Engineer: The binder covers an exposed strand and the neighbouring helices and loops of a DUF2325 domain-containing protein from Bacillaceae.

The target is: MSSRKTMAIIGGTQERTMRKIAGRVGYELIFDDANSHRAKETKYKSIVENADVIVVMTGACSHKAMWLIKSLAKEVKKPIVFNKNGFGVSGAIQLGVNAIETSKLTNV

The starting minibinder, 66 residues long, is: MLEVRKIAEEGEYNVYRVEADGEVVPVYSLKSQPGAILIFPESDLVDYAEEIAEKIEELQKEEESQ

Backbone model:
């Protein structure tokens, strides 16, 4: 039995590329483009609950989606990466992977 | 109010000590993309994420200018 980790990426348009990169490092991807007024708490709650790490592309994310994700990640205690410029997908994904792999050092 | 200073380097990222409102936590930043930061969620400092990222970018730019 394998226990694959899941990464959620919120914001952007590069879902196919993101999934490819995450898959190469053994992560399943949940993606939401977060660029519309349709950001609903129930959707983001499901995303945050099912992910091991949340990566937010802040430049591509609506203000409402951003505040919802921050609040939900804090409530369920999921590590969260903020990628300020929105387009460095590979680097942001790597930071998320490193967060999971180093998080055993942050249970203090 | 918000204080940020570099305290370590760990491979591809820098580690910053971030202090605000009596809380102190480490924040990780990619060296290649300092605006990409990791904040662990038990801290209210997640509410300052954008300001923290801006300060980290400034600090790394200053360090690289020396």
């Amino acid at each position: 039995m394998s226990s694959r980790k899941t990464m959620a990426i919120i914001g952007g348009t590069q879902e196919r590329t993101m999934r490819k990169i995450a898959g190469r490092v053994g992560y399943e991807l949940i993606f939401d483009d977060a660029n519309s007024h349709r950001a609903k708490e129930t959707k983001y709650k499901s995303i945050v609950e099912n992910a091991d790490v949340i990566v937010v592309m802040t430049g591509a994310c609506s203000h409402k989606a951003m505040w919802l994700i921050k609040s939900l990640a804090k409530e369920v205690k999921k590590p969260i990466v903020f990628n300020k410029n929105g387009f460095g997908v590979s680097g942001a994904i790597q930071l998320g992977v490193n967060a999971i792999e180093t998080s055993k050092l942050t249970n203090v | 109010m918000l204080e940020v200073r570099k305290i370590a380097e760990e491979g591809e990222y820098n580690v910053y000590r971030v202090e605000a409102d009596g809380e102190v936590v480490p924040v990780y930043s990619l060296k290649s993309q300092p605006g990409a930061i990791l904040i662990f969620p038990e801290s209210d400092l997640v509410d300052y994420a954008e300001e923290i990222a801006e300060k980290i970018e400034e600090l790394q730019k200053e360090e690289e200018s020396q």

How do they meet?

Analyst: Every structure and binding effect discussed here is computed, not measured. The binder's fourth strand pairs with the target's strand through backbone hydrogen bonds, and nearby acidic side chains form salt bridges with target lysines. Each mutant is compared with the working design, the best so far.

Engineer: Rate A to I at position 36 with I to Y at position 39: helps, hurts, or neutral?

Analyst: Hurts, by prediction. Binder loop residue A36 rests against target N83, while I39 pairs with target I80 and touches F82. The mutant has no reliable pose, so crowding by the larger side chains is only an inference.

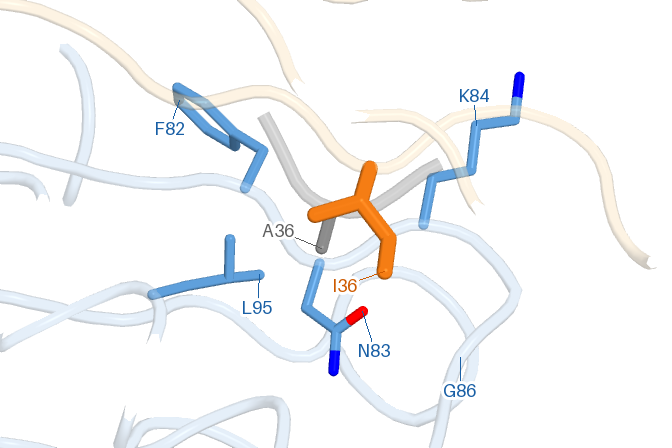
A to I at position 36, with the old side chain gray, the new one orange, and target residues including N83 and K84 blue. Only one of the repeated predictions is pictured each time, with dashes for its possible hydrogen bonds; some don't hold up in repeat predictions, and the text doesn't count them.

Engineer: Is binding preserved with I to A at position 39 and E to S at position 57?

Analyst: No, predicted binding is greatly reduced. Alanine trims the side chain that meets target F82, and serine cannot keep the salt bridge from the binder's helix to target K84. No dependable pose emerges, and either loss could matter.

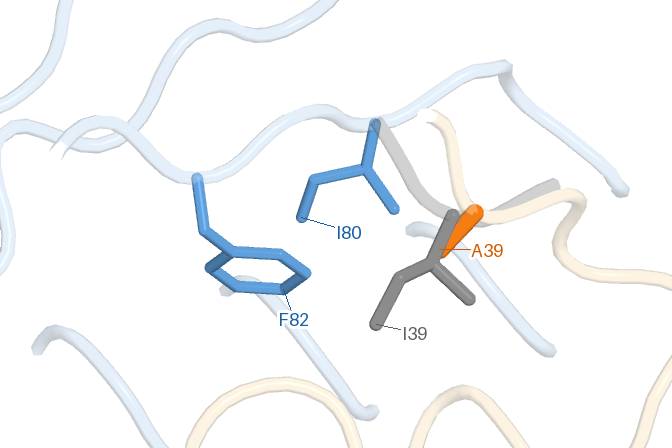
I to A at position 39, with target I80 and F82.

Engineer: Which way does affinity shift with Q to L at position 33 and D to A at position 47?

Analyst: Downward; predicted affinity drops. Both sit in binder loops, where Q33 hydrogen-bonds to target N83 and D47 forms a salt bridge with target K74. Nonpolar replacements can do neither, which may explain the drop, though their placement is uncertain.

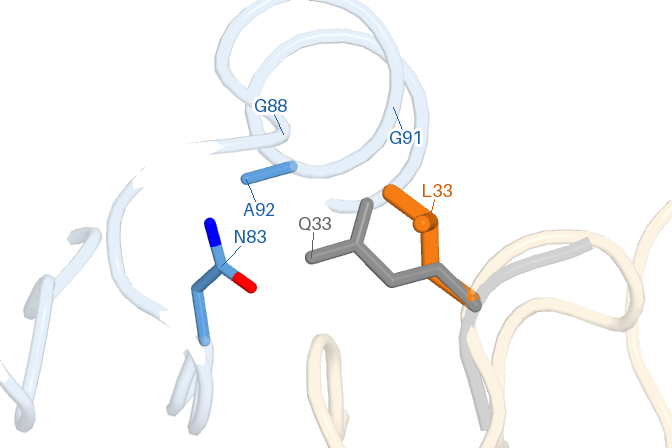
Q to L at position 33, laid onto the earlier design's pose, with target N83 and G88.

Engineer: How would you rate Q to F at position 33 with D to K at position 44?

Analyst: Neutral, as modelled. Position 33 trades its hydrogen bond for contact with target G88, and loop position 44 loses its salt bridge to target K74. Packing elsewhere is both gained and lost, perhaps balancing out. Neither change is kept.

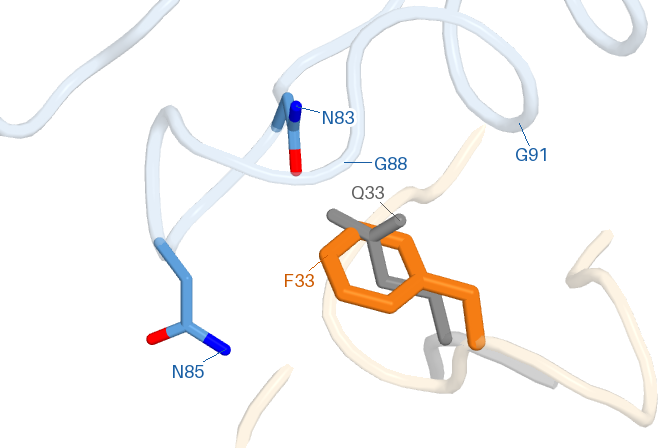
Q to F at position 33, with target N83, N85 and G88.

Engineer: Does binding hold with L to Y at position 38 and E to K at position 57?

Analyst: No, it is predicted to weaken. Binder L38 nestles among target V81, L95 and A99, where tyrosine may fit poorly. Lysine at 57 would face target K84 with a like charge. Without a trustworthy pose, both explanations are tentative.

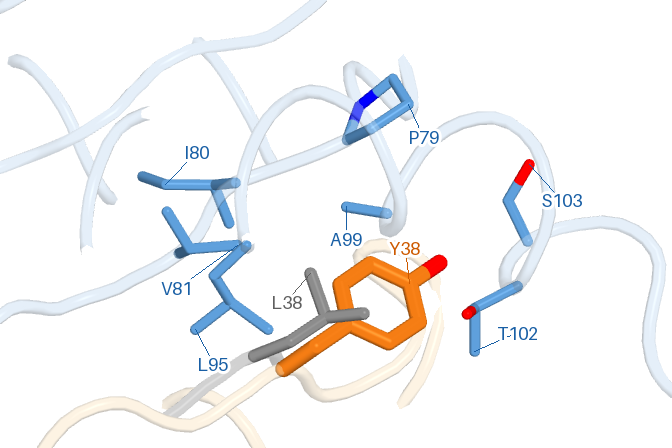
L to Y at position 38, with target V81, L95 and A99.

Engineer: Predict the direction for I to S at position 37 with I to L at position 39.

Analyst: Downward; computed affinity drops sharply. Both isoleucines lie on the pairing strand and touch target F82. Their beta-branched side chains favor strand geometry, so replacing both may loosen the pairing. The mutant cannot be placed reliably.

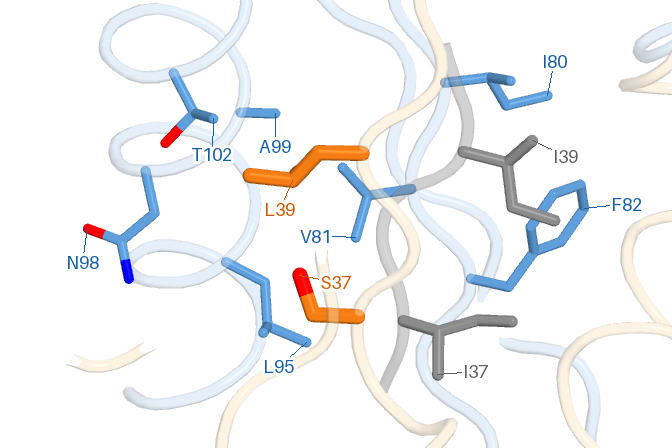
I to S at position 37 and I to L at position 39, with target I80, V81 and F82.

Engineer: Does L to I at position 30 with I to F at position 37 help or hurt?

Analyst: It hurts badly in the prediction. L30, on the binder's third strand, lies against target G91. A ring at 37 might crowd the pairing with target F82, but the pose is unresolved and neither change is isolated.

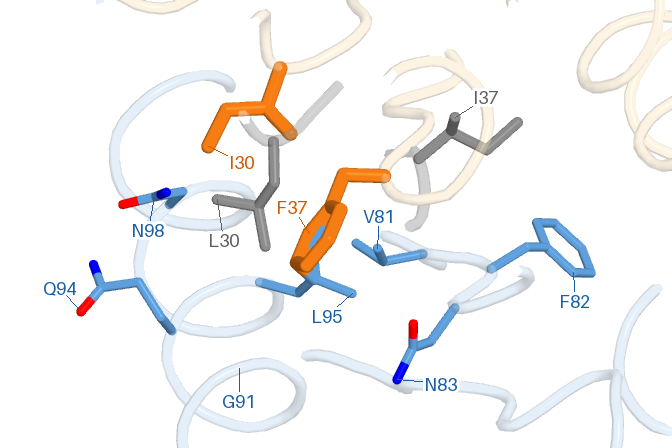
L to I at position 30 and I to F at position 37, with target F82, G91 and L95.

Engineer: Is binding preserved with L to R at position 38 and I to Y at position 39?

Analyst: No, expected binding is far weaker. Arginine would bring charge into the target's nonpolar V81, L95 and A99 patch, while tyrosine adds bulk near target F82. Either could be costly, though no convincing pose shows how.

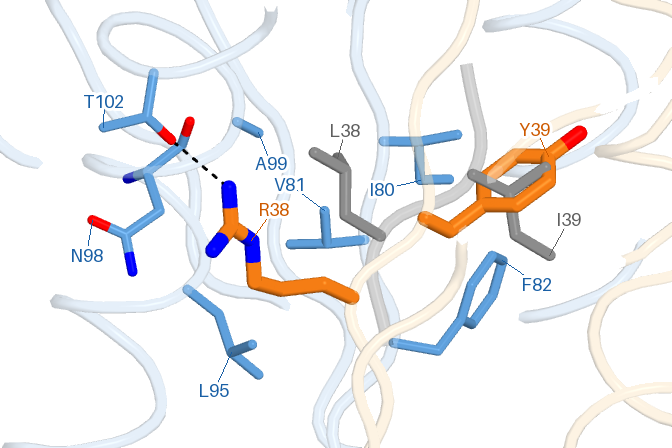
L to R at position 38 and I to Y at position 39, with target V81, F82 and L95.

Engineer: Where does affinity go with E to D at position 42 and E to I at position 50?

Analyst: Neither direction; predicted affinity is about unchanged. Loop position 42, previously without steady contact, grazes target K77. Helix position 50 exchanges its salt bridge to target K70 for a light touch on M66, suggesting that bridge is dispensable. The starting sequence remains the working design.

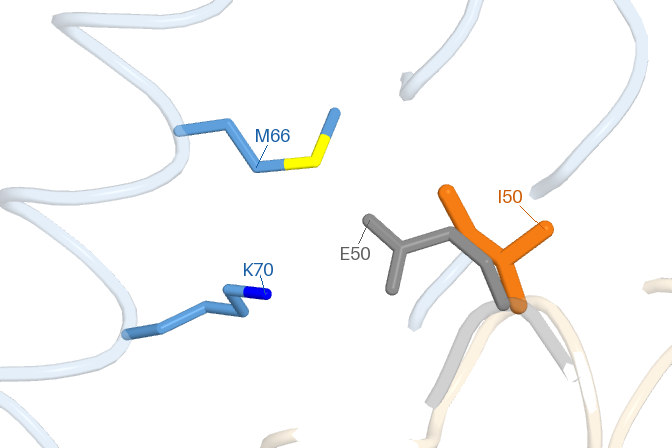
E to I at position 50, with target M66 and K70.

Engineer: Rate I to V at position 37 with E to K at position 42.

Analyst: Helps greatly, by prediction, and both changes enter the working design. The binder shifts: position 37 leaves target F82 for N83 and L95, and K42 settles against target K77 and K78. Binder P26 now reaches target T106, and L30 moves from target G91 to F87. Valine, smaller but still beta-branched, may permit this seating, though the credit cannot be divided. Charge does not explain a lysine settling beside lysines.

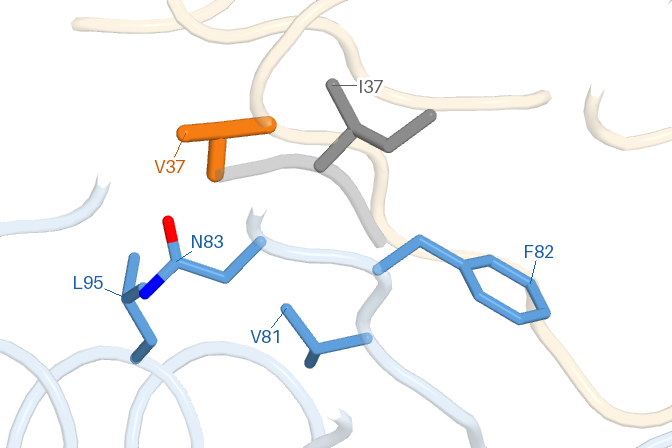
I to V at position 37, with target F82, N83 and L95.

Engineer: Does binding survive E to K at position 10 with S to A at position 43?

Analyst: It is preserved and improved, as modelled, so both carry forward. Position 10, on the first strand, just brushes target L105 either way. Loop residue S43 only grazes target K74, whereas A43 fits against target A73 and K77 and makes a backbone hydrogen bond with K78. That closer fit plausibly contributes.

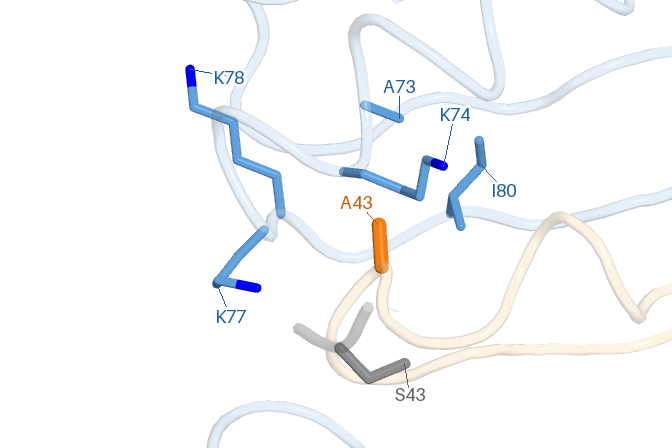
S to A at position 43, with target A73, K77 and K78.

Engineer: Predict the shift for F to R at position 40 with K to Y at position 42.

Analyst: Steeply downward in computed affinity. In the working design, F40 pairs with target I80 and lies against I80 and F82, while K42 now makes only glancing contacts. Putting charge on that nonpolar surface is a plausible cause, but the mutant has no settled pose.

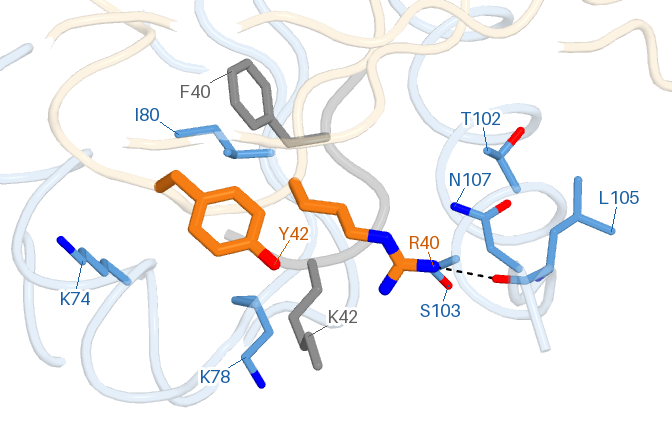
F to R at position 40 and K to Y at position 42, with target K78, I80 and N107.

Engineer: Helps, hurts, or neutral: I to Y at position 39 with K to E at position 61?

Analyst: Hurts, in the prediction. I39 now sits among target V81, N98, A99 and T102. Tyrosine adds hydrogen bonds to target S103 and the A99 backbone, but binder Y13, L30 and P41 lose contacts, suggesting its bulk disturbs the surrounding fit. Helix position 61 has no steady target contact either way.

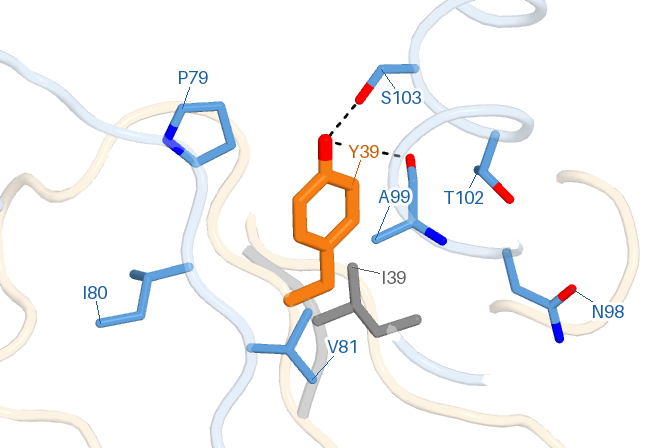
I to Y at position 39, with target V81, A99 and S103.

Engineer: Is binding preserved with A to Y at position 36 and A to D at position 43?

Analyst: No, predicted binding falls a long way. Y36 keeps its backbone bond to target K84 and adds packing there and on N85. D43 hydrogen-bonds to the backbone of target K77 and K78. Binder V46 loses target F82, but the contacts do not explain so large a fall.

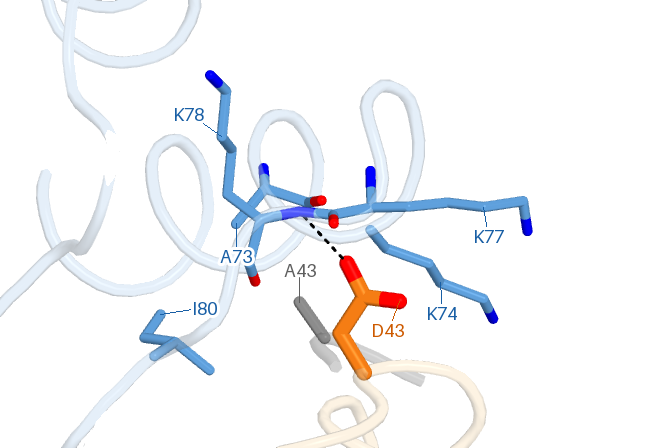
A to D at position 43, with target A73, K74, K77 and K78.

Engineer: Which way do A to R at position 43 and E to V at position 50 move affinity?

Analyst: Downward; a large drop is expected. Arginine may not fit alanine's niche beside target A73 and K77, though no reliable pose confirms this. Valine forfeits the salt bridge to target K70, a loss tolerated in the earlier isoleucine mutant, so position 43 is the likelier cause.

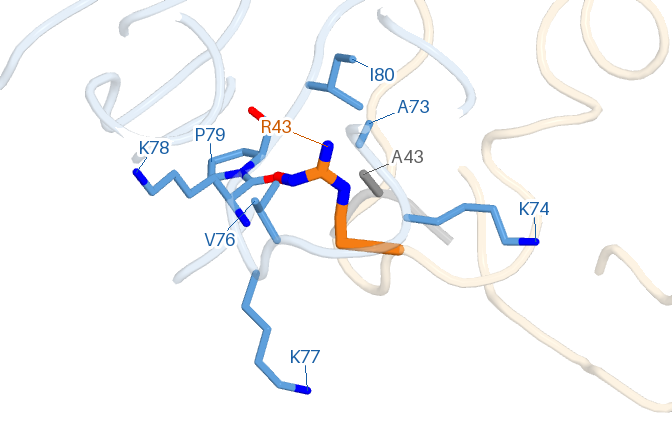
A to R at position 43, with target A73, K77 and K78.

Engineer: Rate F to L at position 40 with A to G at position 43.

Analyst: Hurts, as computed. Leucine keeps the contacts with target I80 and F82 but offers less surface. Glycine keeps the backbone bond to target K78 but loses the packing against A73 and K77. Backbone pairing alone seems insufficient.

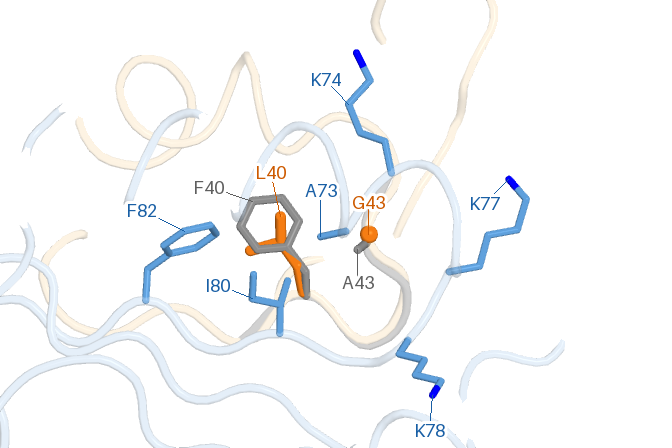
F to L at position 40 and A to G at position 43, with target A73, K77, I80 and F82.

Engineer: Does binding hold with K to Y at position 10 and A to E at position 49?

Analyst: It holds and improves in the prediction, and both changes join the working design. Y10 turns a light touch on target L105 into packing and hydrogen-bonds to E101. Helix position 49 keeps its contact with target F82 and takes over the K70 salt bridge from binder E50. Either change may contribute, since each combines packing with a polar bond.

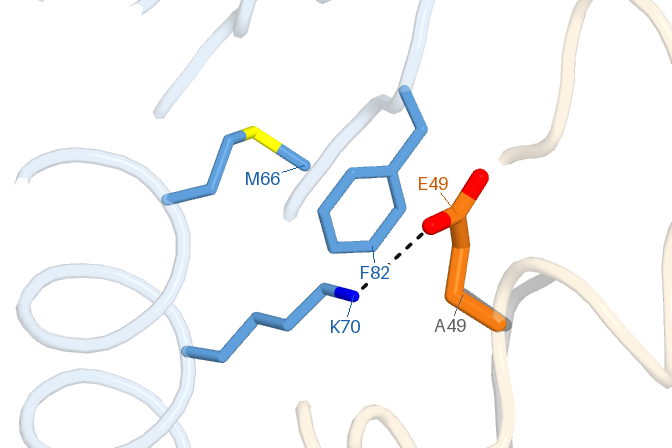
A to E at position 49, with target M66, K70 and F82.

Engineer: Predict the direction for I to L at position 39 with P to N at position 41.

Analyst: Downward; modelled affinity drops heavily. Leucine still meets target V81, N98 and A99. Loop position 41 gains a hydrogen bond to the target's T102 backbone but loses T106, and binder D44 loses its packing on target K77. These modest differences leave the size unexplained; proline's rigidity or isoleucine's shape may matter.

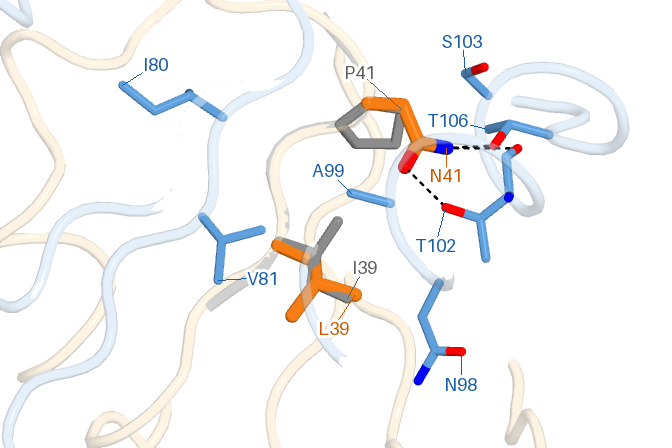
I to L at position 39 and P to N at position 41, with target V81, T102 and T106.

Engineer: Which design is best overall?

Analyst: The working design, predicted to bind far better than the start, carries Y10, V37, K42, A43 and E49: MLEVRKIAEYGEYNVYRVEADGEVVPVYSLKSQPGAVLIFPKADLVDYEEEIAEKIEELQKEEESQ

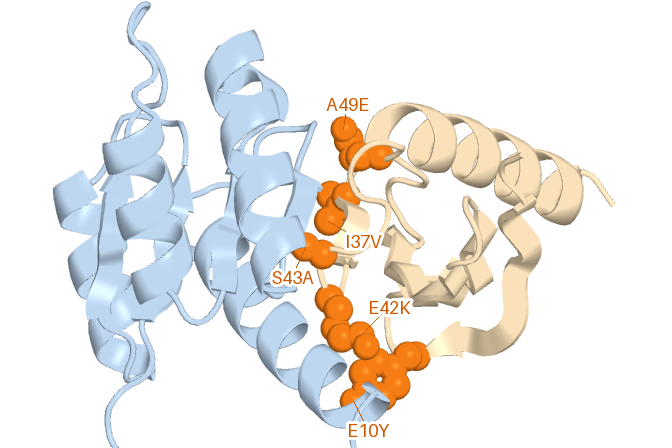
The whole final complex, target pale blue and binder pale orange, with side chains that differ from the start as orange spheres.

Engineer: What does this target want from a binder?

Analyst: The predictions favor backbone pairing from binder positions 36, 38, 40 and 43 to target K84, F82, I80 and K78, respectively. They favor beta-branched nonpolar side chains along that strand, with valine at 37 against target F87 and L95, and isoleucine at 39 against V81 and A99. Phenylalanine at 40 covers target I80 and F82, proline at 41 meets T102 and T106, and alanine at 43 fits beside A73.

Around this core, they favor tyrosine at 10 and 13, bonding to target E101 and N98, and acids at 44, 47 and 49 for target K77, K74 and K70. They disfavor bulk at 36, 37 and 39, charge on the nonpolar patches, and enlarging or removing the methyl group at 43. Because the changes come in pairs, each single-position preference remains an inference.